The target is Microcompartments protein.

Target sequence: MKALGLLEFCEITRGLVASDSMLKSAPVELITATSVCPGKFIVLITGEVGAVKSALKTGRESFNEGVIDELLIPNPDESLLSALWGTADVNMERQSLGLIETFSVASAIKAADAAAKGANVVVAEVRLARGMGGKSVVVILGEVSAVKTAVENGVRVVEEGLLVSHAVISNVNQQLLREWI

Starting binder sequence: SLRHYPGVPENNARRIVKVGRIARRVARLEEEDLGGNYRTTKEERKALTLLQAFRNFFGADLVDEIVRIELN

Structure prediction before any mutation:
Amino acid sequence: MKALGLLEFCEITRGLVASDSMLKSAPVELITATSVCPGKFIVLITGEVGAVKSALKTGRESFNEGVIDELLIPNPDESLLSALWGTADVNMERQSLGLIETFSVASAIKAADAAAKGANVVVAEVRLARGMGGKSVVVILGEVSAVKTAVENGVRVVEEGLLVSHAVISNVNQQLLREWI
Amino acid sequence: SLRHYPGVPENNARRIVKVGRIARRVARLEEEDLGGNYRTTKEERKALTLLQAFRNFFGADLVDEIVRIELN
């Protein structure tokens, strides 16, 4: 069973050291390891659930006092994985657009998974805390009724107070979509 | 009961108060820690990070005022 794992650290330098230890300790794949605003560091991994759990334990133990947040998603939706790998296959024609904006990276990833599992949509992107004051945005495309359902399902799993905003734009203008995506 | 703050949805304001309470407790414990033995928990660090995100989004003065009013 595949899993998705996230650690968020309050320091870039020791977060990077912890990430290296994680990758050496278990057979996991690195999706991203990068600084995010404001001055935090995230590491996102995938692999077999046992390997992901082991890597998360190693990273947590390597820099325990600097862990801000942690996420484990067993059996993540394939659309979420494609979005995180940057390989989502996006149809730009006659789409409705769903947006979920959250105050944390973990909330956005969780919301994206729930959105994708609950409706016939594509997660086009999960924008993780880059240049957005620490916020993250889930970008969802599909037929309007599916997008509405996906956004509802995603919002429902966002912890109280962590939702910034959400929206559905039916039949979004193509110029806007192409420019913004 | 929570006062209404224009421009701040009730759920965000409730979370601001919760993380603000944690931030006050952390500040007090750090001040009382003469030996340097106090370590924040993951939950405390998450709360402090979120409080800063709220200050960035809603404005530092408004967020600090919400915390001051609701916890005093």
């Amino acid at each position: 069973m595949k899993a998705l794992g996230l650690l968020e650290f309050c320091e870039i330098t020791r977060g990077l050291v912890a990430s290296d230890s994680m990758l050496k300790s278990a057979p996991v794949e690195l999706i991203t390891a990068t600084s995010v605003c404001p001055g935090k560091f995230i590491v996102l991994i995938t692999g077999e659930v046992g390997a992901v759990k082991s890597a998360l334990k190693t990273g947590r133990e390597s820099f325990n006092e600097g862990v801000i947040d942690e996420l484990l998603i067993p059996n993540p939706d394939e659309s979420l994985l494609s979005a995180l790998w940057g390989t989502a296959d996006v149809n730009m024609e006659r789409q409705s657009l769903g947006l979920i904006e959250t105050f944390s990276v973990a909330s956005a990833i969780k919301a994206a998974d729930a959105a994708a599992k609950g409706a016939n949509v594509v997660v086009a992107e999960v924008r993780l805390a880059r240049g957005m004051g620490g916020k993250s945005v889930v970008v969802i495309l599909g037929e309007v009724s599916a997008v509405k359902t996906a956004v509802e399902n995603g919002v429902r799993v966002v912890e109280e107070g962590l939702l910034v905003s959400h929206a559905v734009i039916s039949n979004v203008n193509q110029q806007l979509l192409r420019e913004w995506i | 009961s929570l006062r209404h703050y224009p421009g701040v949805p009730e759920n965000n304001a409730r979370r601001i108060v919760k993380v603000g309470r944690i931030a006050r407790r952390v500040a007090r414990l750090e001040e009382e820690d003469l030996g340097g033995n106090y370590r924040t928990t993951k939950e405390e660090r998450k709360a402090l990070t979120l409080l800063q995100a709220f200050r960035n989004f809603f404005g530092a003065d408004l967020v600090d005022e919400i915390v001051r009013i609701e916890l005093n």

All structures and binding effects described here are computed predictions, not measurements.

## Candidate 1: Phe54→Tyr

Phe54, in the binder's second helix, rested against Phe103 in a target loop. The modeled complex suggested that Phe54→Tyr left binding about where it was in the starting design. Tyrosine kept the ring contact and added a hydrogen bond to the backbone of target Gly161. That bond may have only repaid the cost of taking the hydroxyl out of water. The starting sequence remained the working design.

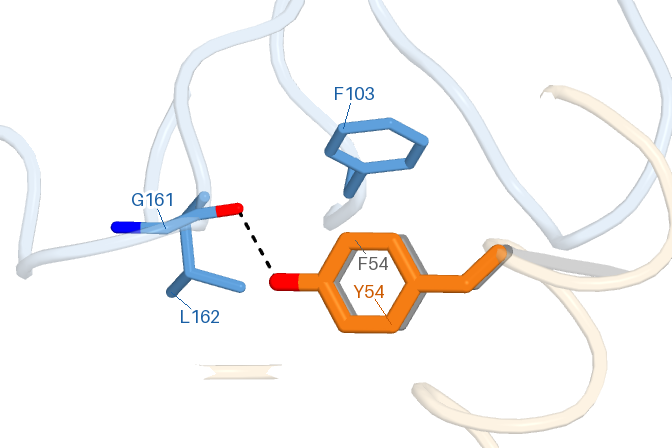
Phe54→Tyr, with the old side chain in gray, the new one in orange, and target Phe103, Gly161 and Leu162 in blue. Each close-up shows one of several predicted models, with close polar atoms joined by dashes; a bond that most other predictions lack is treated as absent in the text.

## Candidate 2: Lys46→His

Binder Lys46 lay against target Asp69 and formed salt bridges with both Asp69 and Glu159. Predicted binding placed Lys46→His below the working design, and the mutation was dropped. No reliable pose emerged, but histidine, being shorter and mostly uncharged, was probably a poor partner for these carboxylates.

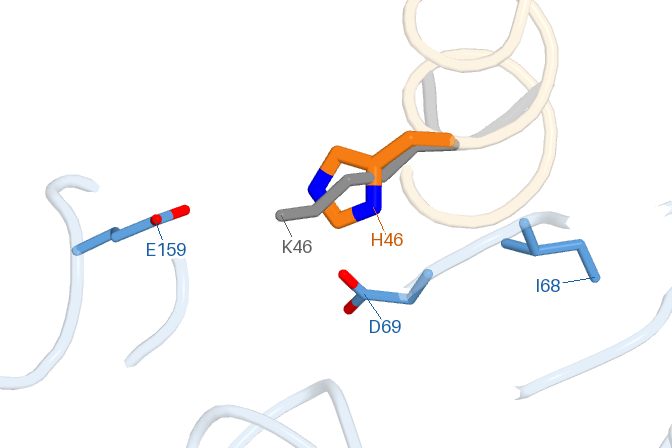
Lys46→His laid onto the earlier design's pose, with target Ile68, Asp69 and Glu159.

## Candidate 3: Leu50→Ala

Leu50→Ala shortened a binder side chain that touched target Phe103 and Leu162. Following this mutation, the target was expected to be bound less well than by the working design. The candidate could not be placed with confidence. A lone methyl group plausibly left the hydrophobic surface poorly covered, and leucine stayed.

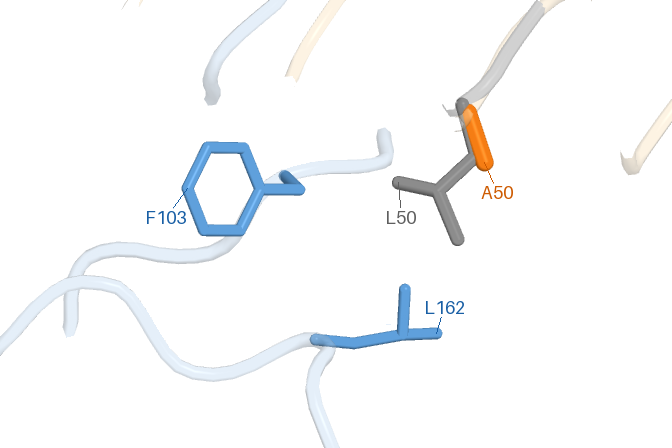
Leu50→Ala superimposed on the earlier design's pose, beside target Phe103 and Leu162.

## Candidate 4: Phe58→Met

Phe58 was another of the binder's rings gathered around target Phe103. Modeling suggested that Phe58→Met loosened binding, so it was set aside. The new arrangement was uncertain. Methionine is also hydrophobic, but its flexible chain may have matched the target's ring less well than a flat, rigid aromatic group did.

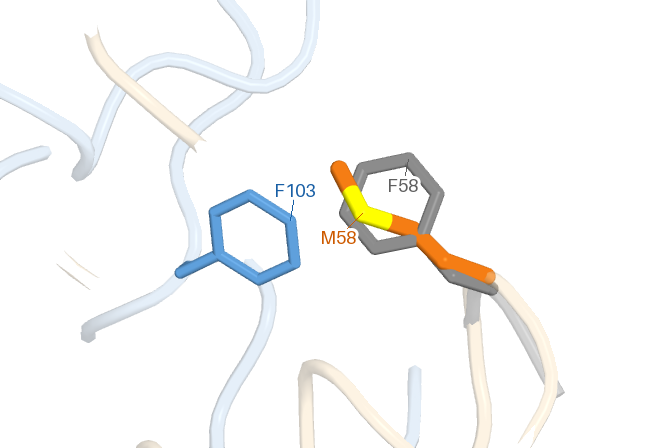
Phe58→Met beside target Phe103.

## Candidate 5: Lys42→Met

Lys42, in the binder's second helix, touched target Val67 and formed a salt bridge with Glu70. The prediction put Lys42→Met far above the working design.

Methionine gave up the salt bridge and lay along target Val67, Ile68 and Asp69, where a loop runs into a strand. An exposed ion pair often contributes little, because water already solvates both charges well, so the broader fit of an uncharged chain was probably worth more. This candidate became the working design.

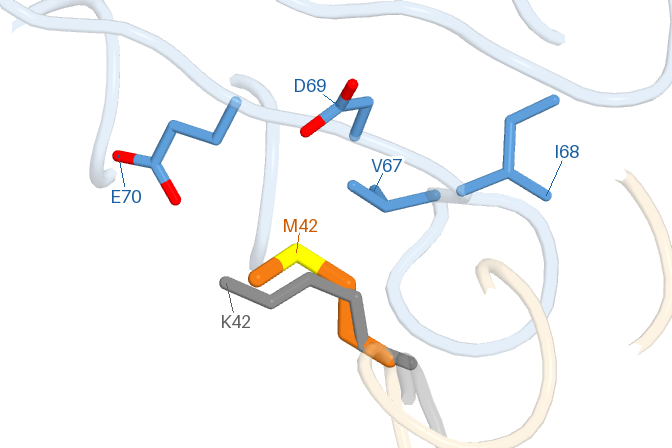
Lys42→Met with target Val67, Ile68, Asp69 and Glu70.

## Candidate 6: Phe57→Leu

In the new working design, binder Phe57 contacted target Phe103, Lys135 and Val164. After Phe57→Leu, the target was predicted to be held more weakly. Leucine reached only Phe103, although elsewhere binder Arg45 gained contact with target Ile68, and binder Asn56 with target Met132. The shorter, branched side chain may have fitted this site poorly, and phenylalanine was retained.

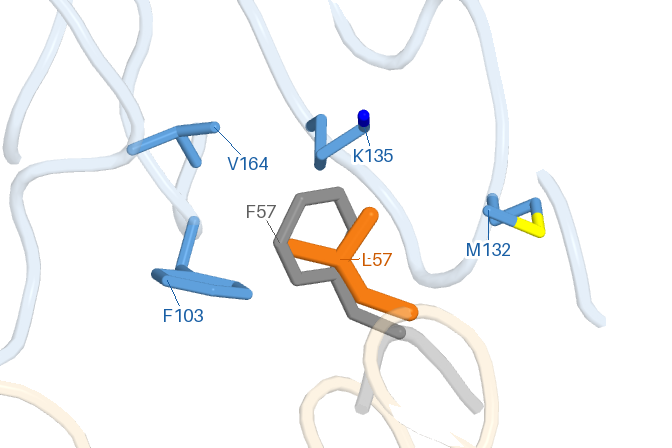
Phe57→Leu with target Phe103, Met132, Lys135 and Val164.

## Candidate 7: Phe58→Arg

Phe58→Arg put a charged side chain where the binder's ring had met target Phe103. The calculation indicated much looser binding than with the working design, and it gave no dependable pose. Arginine can stack on aromatic rings, but here the cost of shedding its water, together with the loss of the phenyl group, probably outweighed any such benefit. The mutation was discarded.

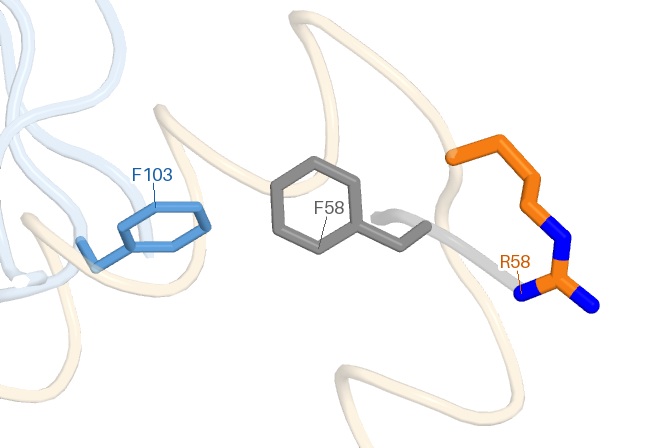
Phe58→Arg laid onto the earlier design's pose, next to target Phe103.

## Candidate 8: Asn12→Arg

Asn12, in the binder's first helix, hydrogen-bonded to the backbone of target Gly161 and Leu163. Asn12→Arg ranked far below the working design in predicted binding and was not kept. Its contacts could not be assigned reliably. Hydrogen bonds to a backbone demand particular distances and angles, which the compact amide presumably met and the much longer arginine could not.

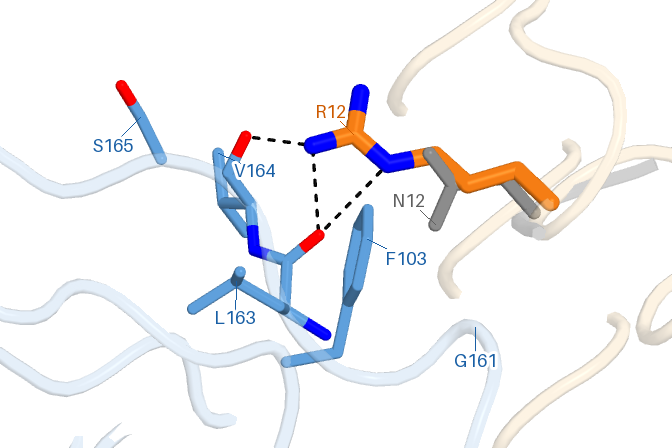
Asn12→Arg with target Phe103, Gly161, Leu163, Val164 and Ser165.

## Candidate 9: Met42→Gln and Phe58→Met

This candidate combined Met42→Gln, at the binder residue lying along target Val67, Ile68 and Asp69, with Phe58→Met, opposite target Phe103. Following both mutations, the target was expected to be bound far less well than by the working design.

Gln42 kept contact with Val67 and Ile68 but lost Asp69, while Met58 only grazed Phe103. Binder Arg15 also lost contact with target Leu162. Phe58→Met had already been unfavorable in the starting design, so the polar glutamine's share of the loss was unclear. Neither mutation was carried forward.

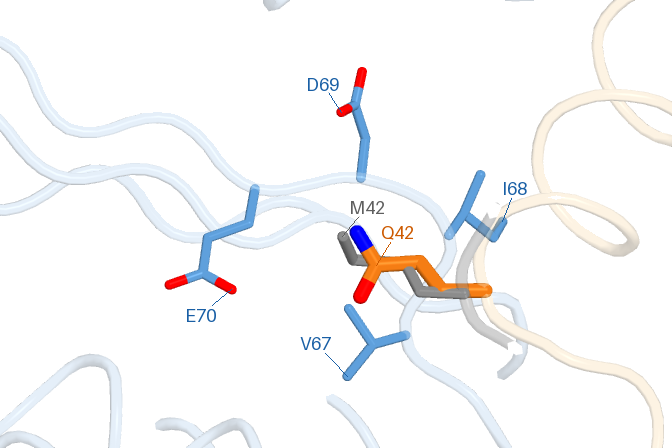
Met42→Gln with target Val67, Ile68, Asp69 and Glu70.

## Candidate 10: Arg45→Leu

Binder Arg45 leaned on target Glu65 and hydrogen-bonded to the backbone of Asn64, Glu65 and Val67, at the end of a target helix. Modeling suggested that Arg45→Leu greatly weakened binding, and no trustworthy pose was found. The end of a helix exposes carbonyl oxygens that suit a positively charged hydrogen-bond donor. Leucine's side chain offers neither charge nor donors, which likely explained the loss. Arginine stayed.

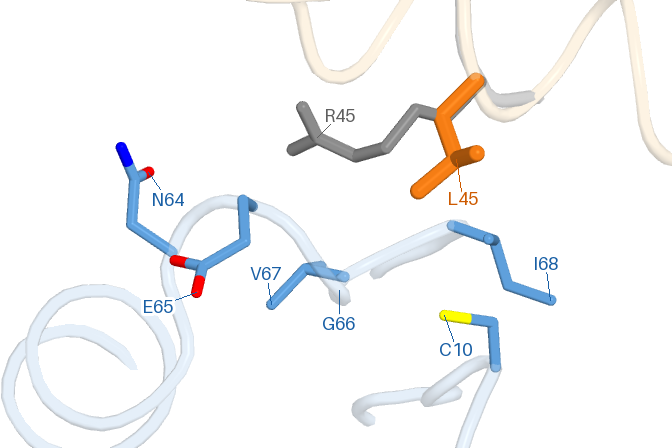
Arg45→Leu with target Cys10 and the stretch from Asn64 to Ile68.

## Candidate 11: Asn11→Ala

Asn11, in the binder's first helix, only brushed target Glu160 and Gly161. Computed binding placed Asn11→Ala above the working design. Alanine made the same marginal contacts, so these did not explain the gain. One possibility is that alanine, which favors helices more than asparagine does, steadied the segment carrying binder Asn12 and Arg15. The mutation joined Met42 in the working design.

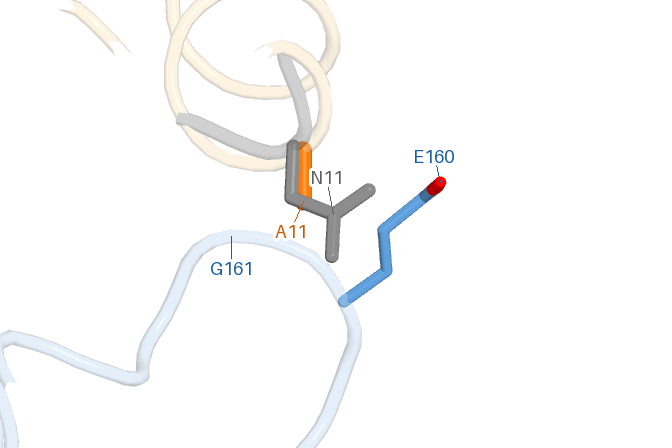
Asn11→Ala near target Glu160 and Gly161.

## Candidate 12: Asn56→Asp and Phe58→Trp

Asn56→Asp changed a binder residue with no persistent target contact, while Phe58→Trp enlarged a ring that met target Phe103. With the pair in place, the target was predicted to be bound better than by the working design.

Asp56 likewise made no lasting contact, and Trp58 stayed against Phe103. Elsewhere, binder Arg14 gained contact with target Glu160, and binder Lys46 regained the salt bridge to target Glu159 seen in the starting design. The broader indole ring may have covered Phe103 better, but neither mutation was tested alone, so the credit belonged to the pair. Both entered the working design.

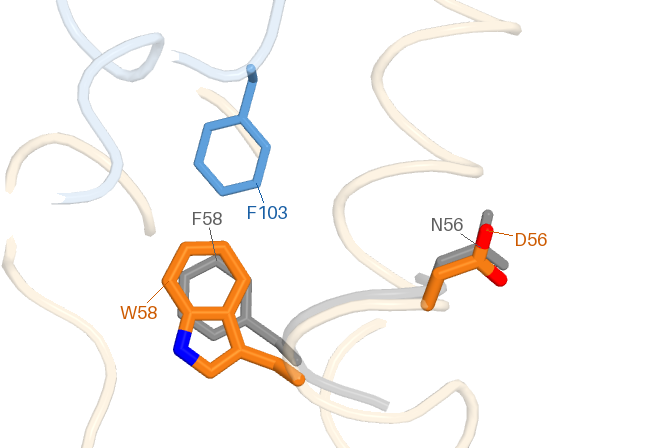
Phe58→Trp and Asn56→Asp, shown with target Phe103.

## Candidate 13: Phe57→His

Binder Phe57 now sat against target Phe103 and Val164. The modeled complex suggested that Phe57→His made little difference to binding. Histidine touched target Phe103 and Lys135 and hydrogen-bonded to the lysine, but no longer reached Val164. Binder Arg14 lost its contact with target Glu160, and binder Lys46 its salt bridge to target Glu159. Gains and losses may have roughly canceled, and the working design was unchanged.

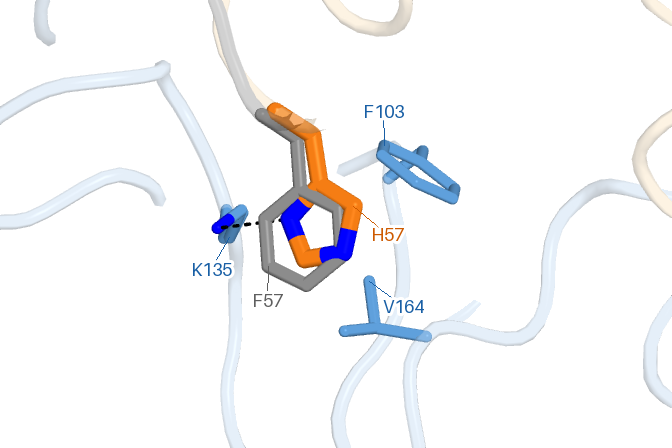
Phe57→His with target Phe103, Lys135 and Val164.

## Candidate 14: Arg45→Glu

Arg45→Glu reversed the charge of the binder residue that bonded to the backbone of target Asn64, Glu65 and Val67. The prediction placed it far below the working design, and it was rejected.

Glutamate made none of those hydrogen bonds and merely skimmed target Glu65 and Ile68. Binder Met42 also lost contact with target Ile68 and Asp69, as did binder Lys46 with Asp69. A carboxylate cannot donate to backbone carbonyls, and repulsion from this acidic region may have unsettled its neighbors too.

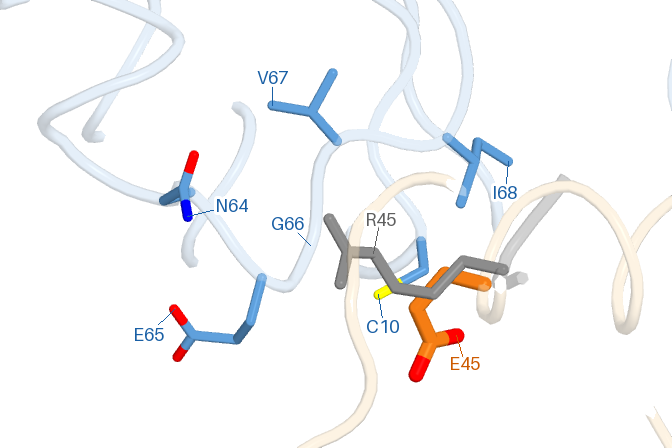
Arg45→Glu with target Cys10 and Asn64 through Ile68.

## Candidate 15: Arg45→Ile and Lys46→Glu

Arg45→Ile removed the same binder donor to the target backbone. Alongside it, Lys46→Glu replaced the lysine that touched target Ile68 and Asp69 and paired with the charges of Asp69 and Glu159. Following these mutations, the target was expected to be bound much more weakly than by the working design.

The pose was unresolved. Lost hydrogen bonds and an acid facing other acids were both plausible causes, though their effects could not be separated. Neither mutation was kept.

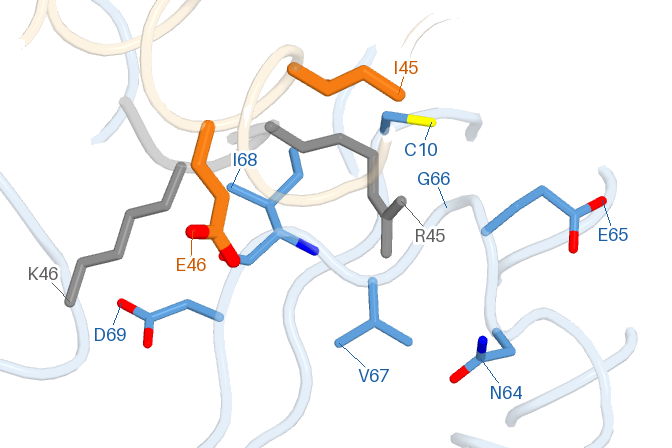
Arg45→Ile and Lys46→Glu with target Cys10 and Asn64 through Asp69.

## Candidate 16: Leu50→Ile

In the working design, binder Leu50 rested on target Leu162. Modeling indicated that Leu50→Ile left binding essentially unchanged, and isoleucine preserved the contact. Taken with the alanine result, this suggested that hydrophobic bulk mattered more here than the position of the branch. The working design kept leucine.

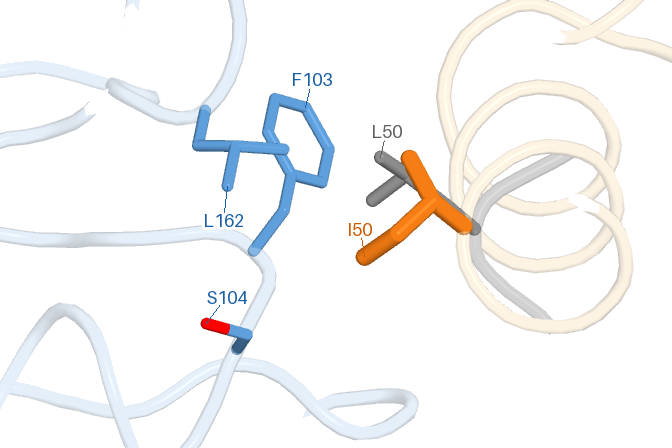
Leu50→Ile with target Phe103, Ser104 and Leu162.

## Candidate 17: Phe57→Met

Phe57→Met replaced the binder ring touching target Phe103 and Val164 with a flexible chain. Predicted binding was about level with the working design, which stayed as it was.

Methionine touched only Phe103, and binder Lys46 lost its salt bridge to target Glu159. Leucine at position 57 had also kept only Phe103 yet fared worse, so the contacts did not account for the difference. Methionine may have adapted better to the surface, although the two were tested in different working designs.

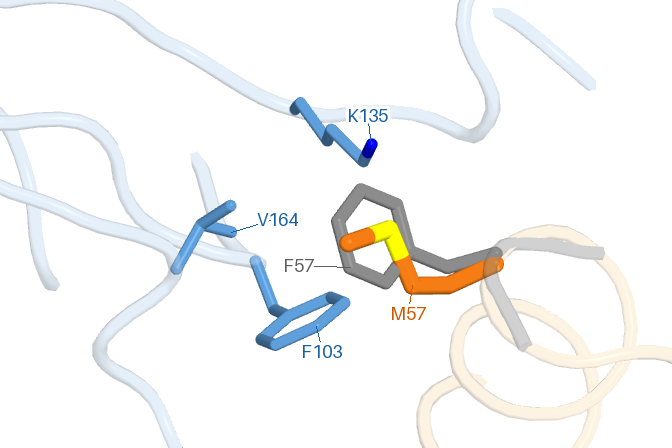
Phe57→Met with target Phe103, Lys135 and Val164.

## The final design and the target's preferences

The best design in the series carried Asn11→Ala, Lys42→Met, Asn56→Asp and Phe58→Trp. It was predicted to bind far better than the starting design, and its interface was modeled with confidence.

Final binder sequence: SLRHYPGVPEANARRIVKVGRIARRVARLEEEDLGGNYRTTMEERKALTLLQAFRDFWGADLVDEIVRIELN

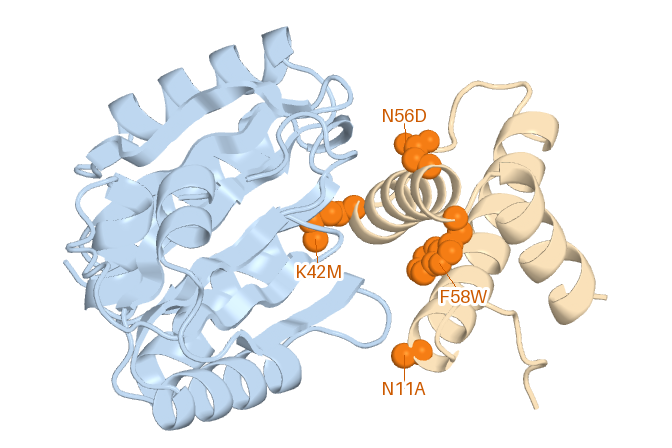
The whole final complex, with the target in pale blue, the binder in pale orange, and side chains that differ from the start as orange spheres.

Along the target stretch from Asn64 to Glu70, the predictions favored methionine at binder position 42 to lie along the strand, arginine at 45 to bond to the backbone, and lysine at 46 to pair with target Asp69 and Glu159. Binder Thr49, never varied, touched target Lys40 and Ile68.

At the target loop from Glu159 to Leu163, they favored a compact hydrogen-bonding asparagine at binder position 12, with alanine beside it at 11. Binder Arg14 and Arg15 formed salt bridges with target Glu160 and Glu159, respectively, though neither was tested by mutation.

Around target Phe103 and Leu162, they favored leucine or isoleucine at binder position 50 and an aromatic ring at 58, with tryptophan accompanied by Asp56 ranking best. Position 54 accepted phenylalanine or tyrosine, and 57 accepted phenylalanine, histidine or methionine; an added hydrogen bond brought no clear gain at either.

The predictions argued against giving up Arg45 or Lys46 in the binder, and against arginine at 12, alanine at 50, leucine at 57, and methionine or arginine at 58.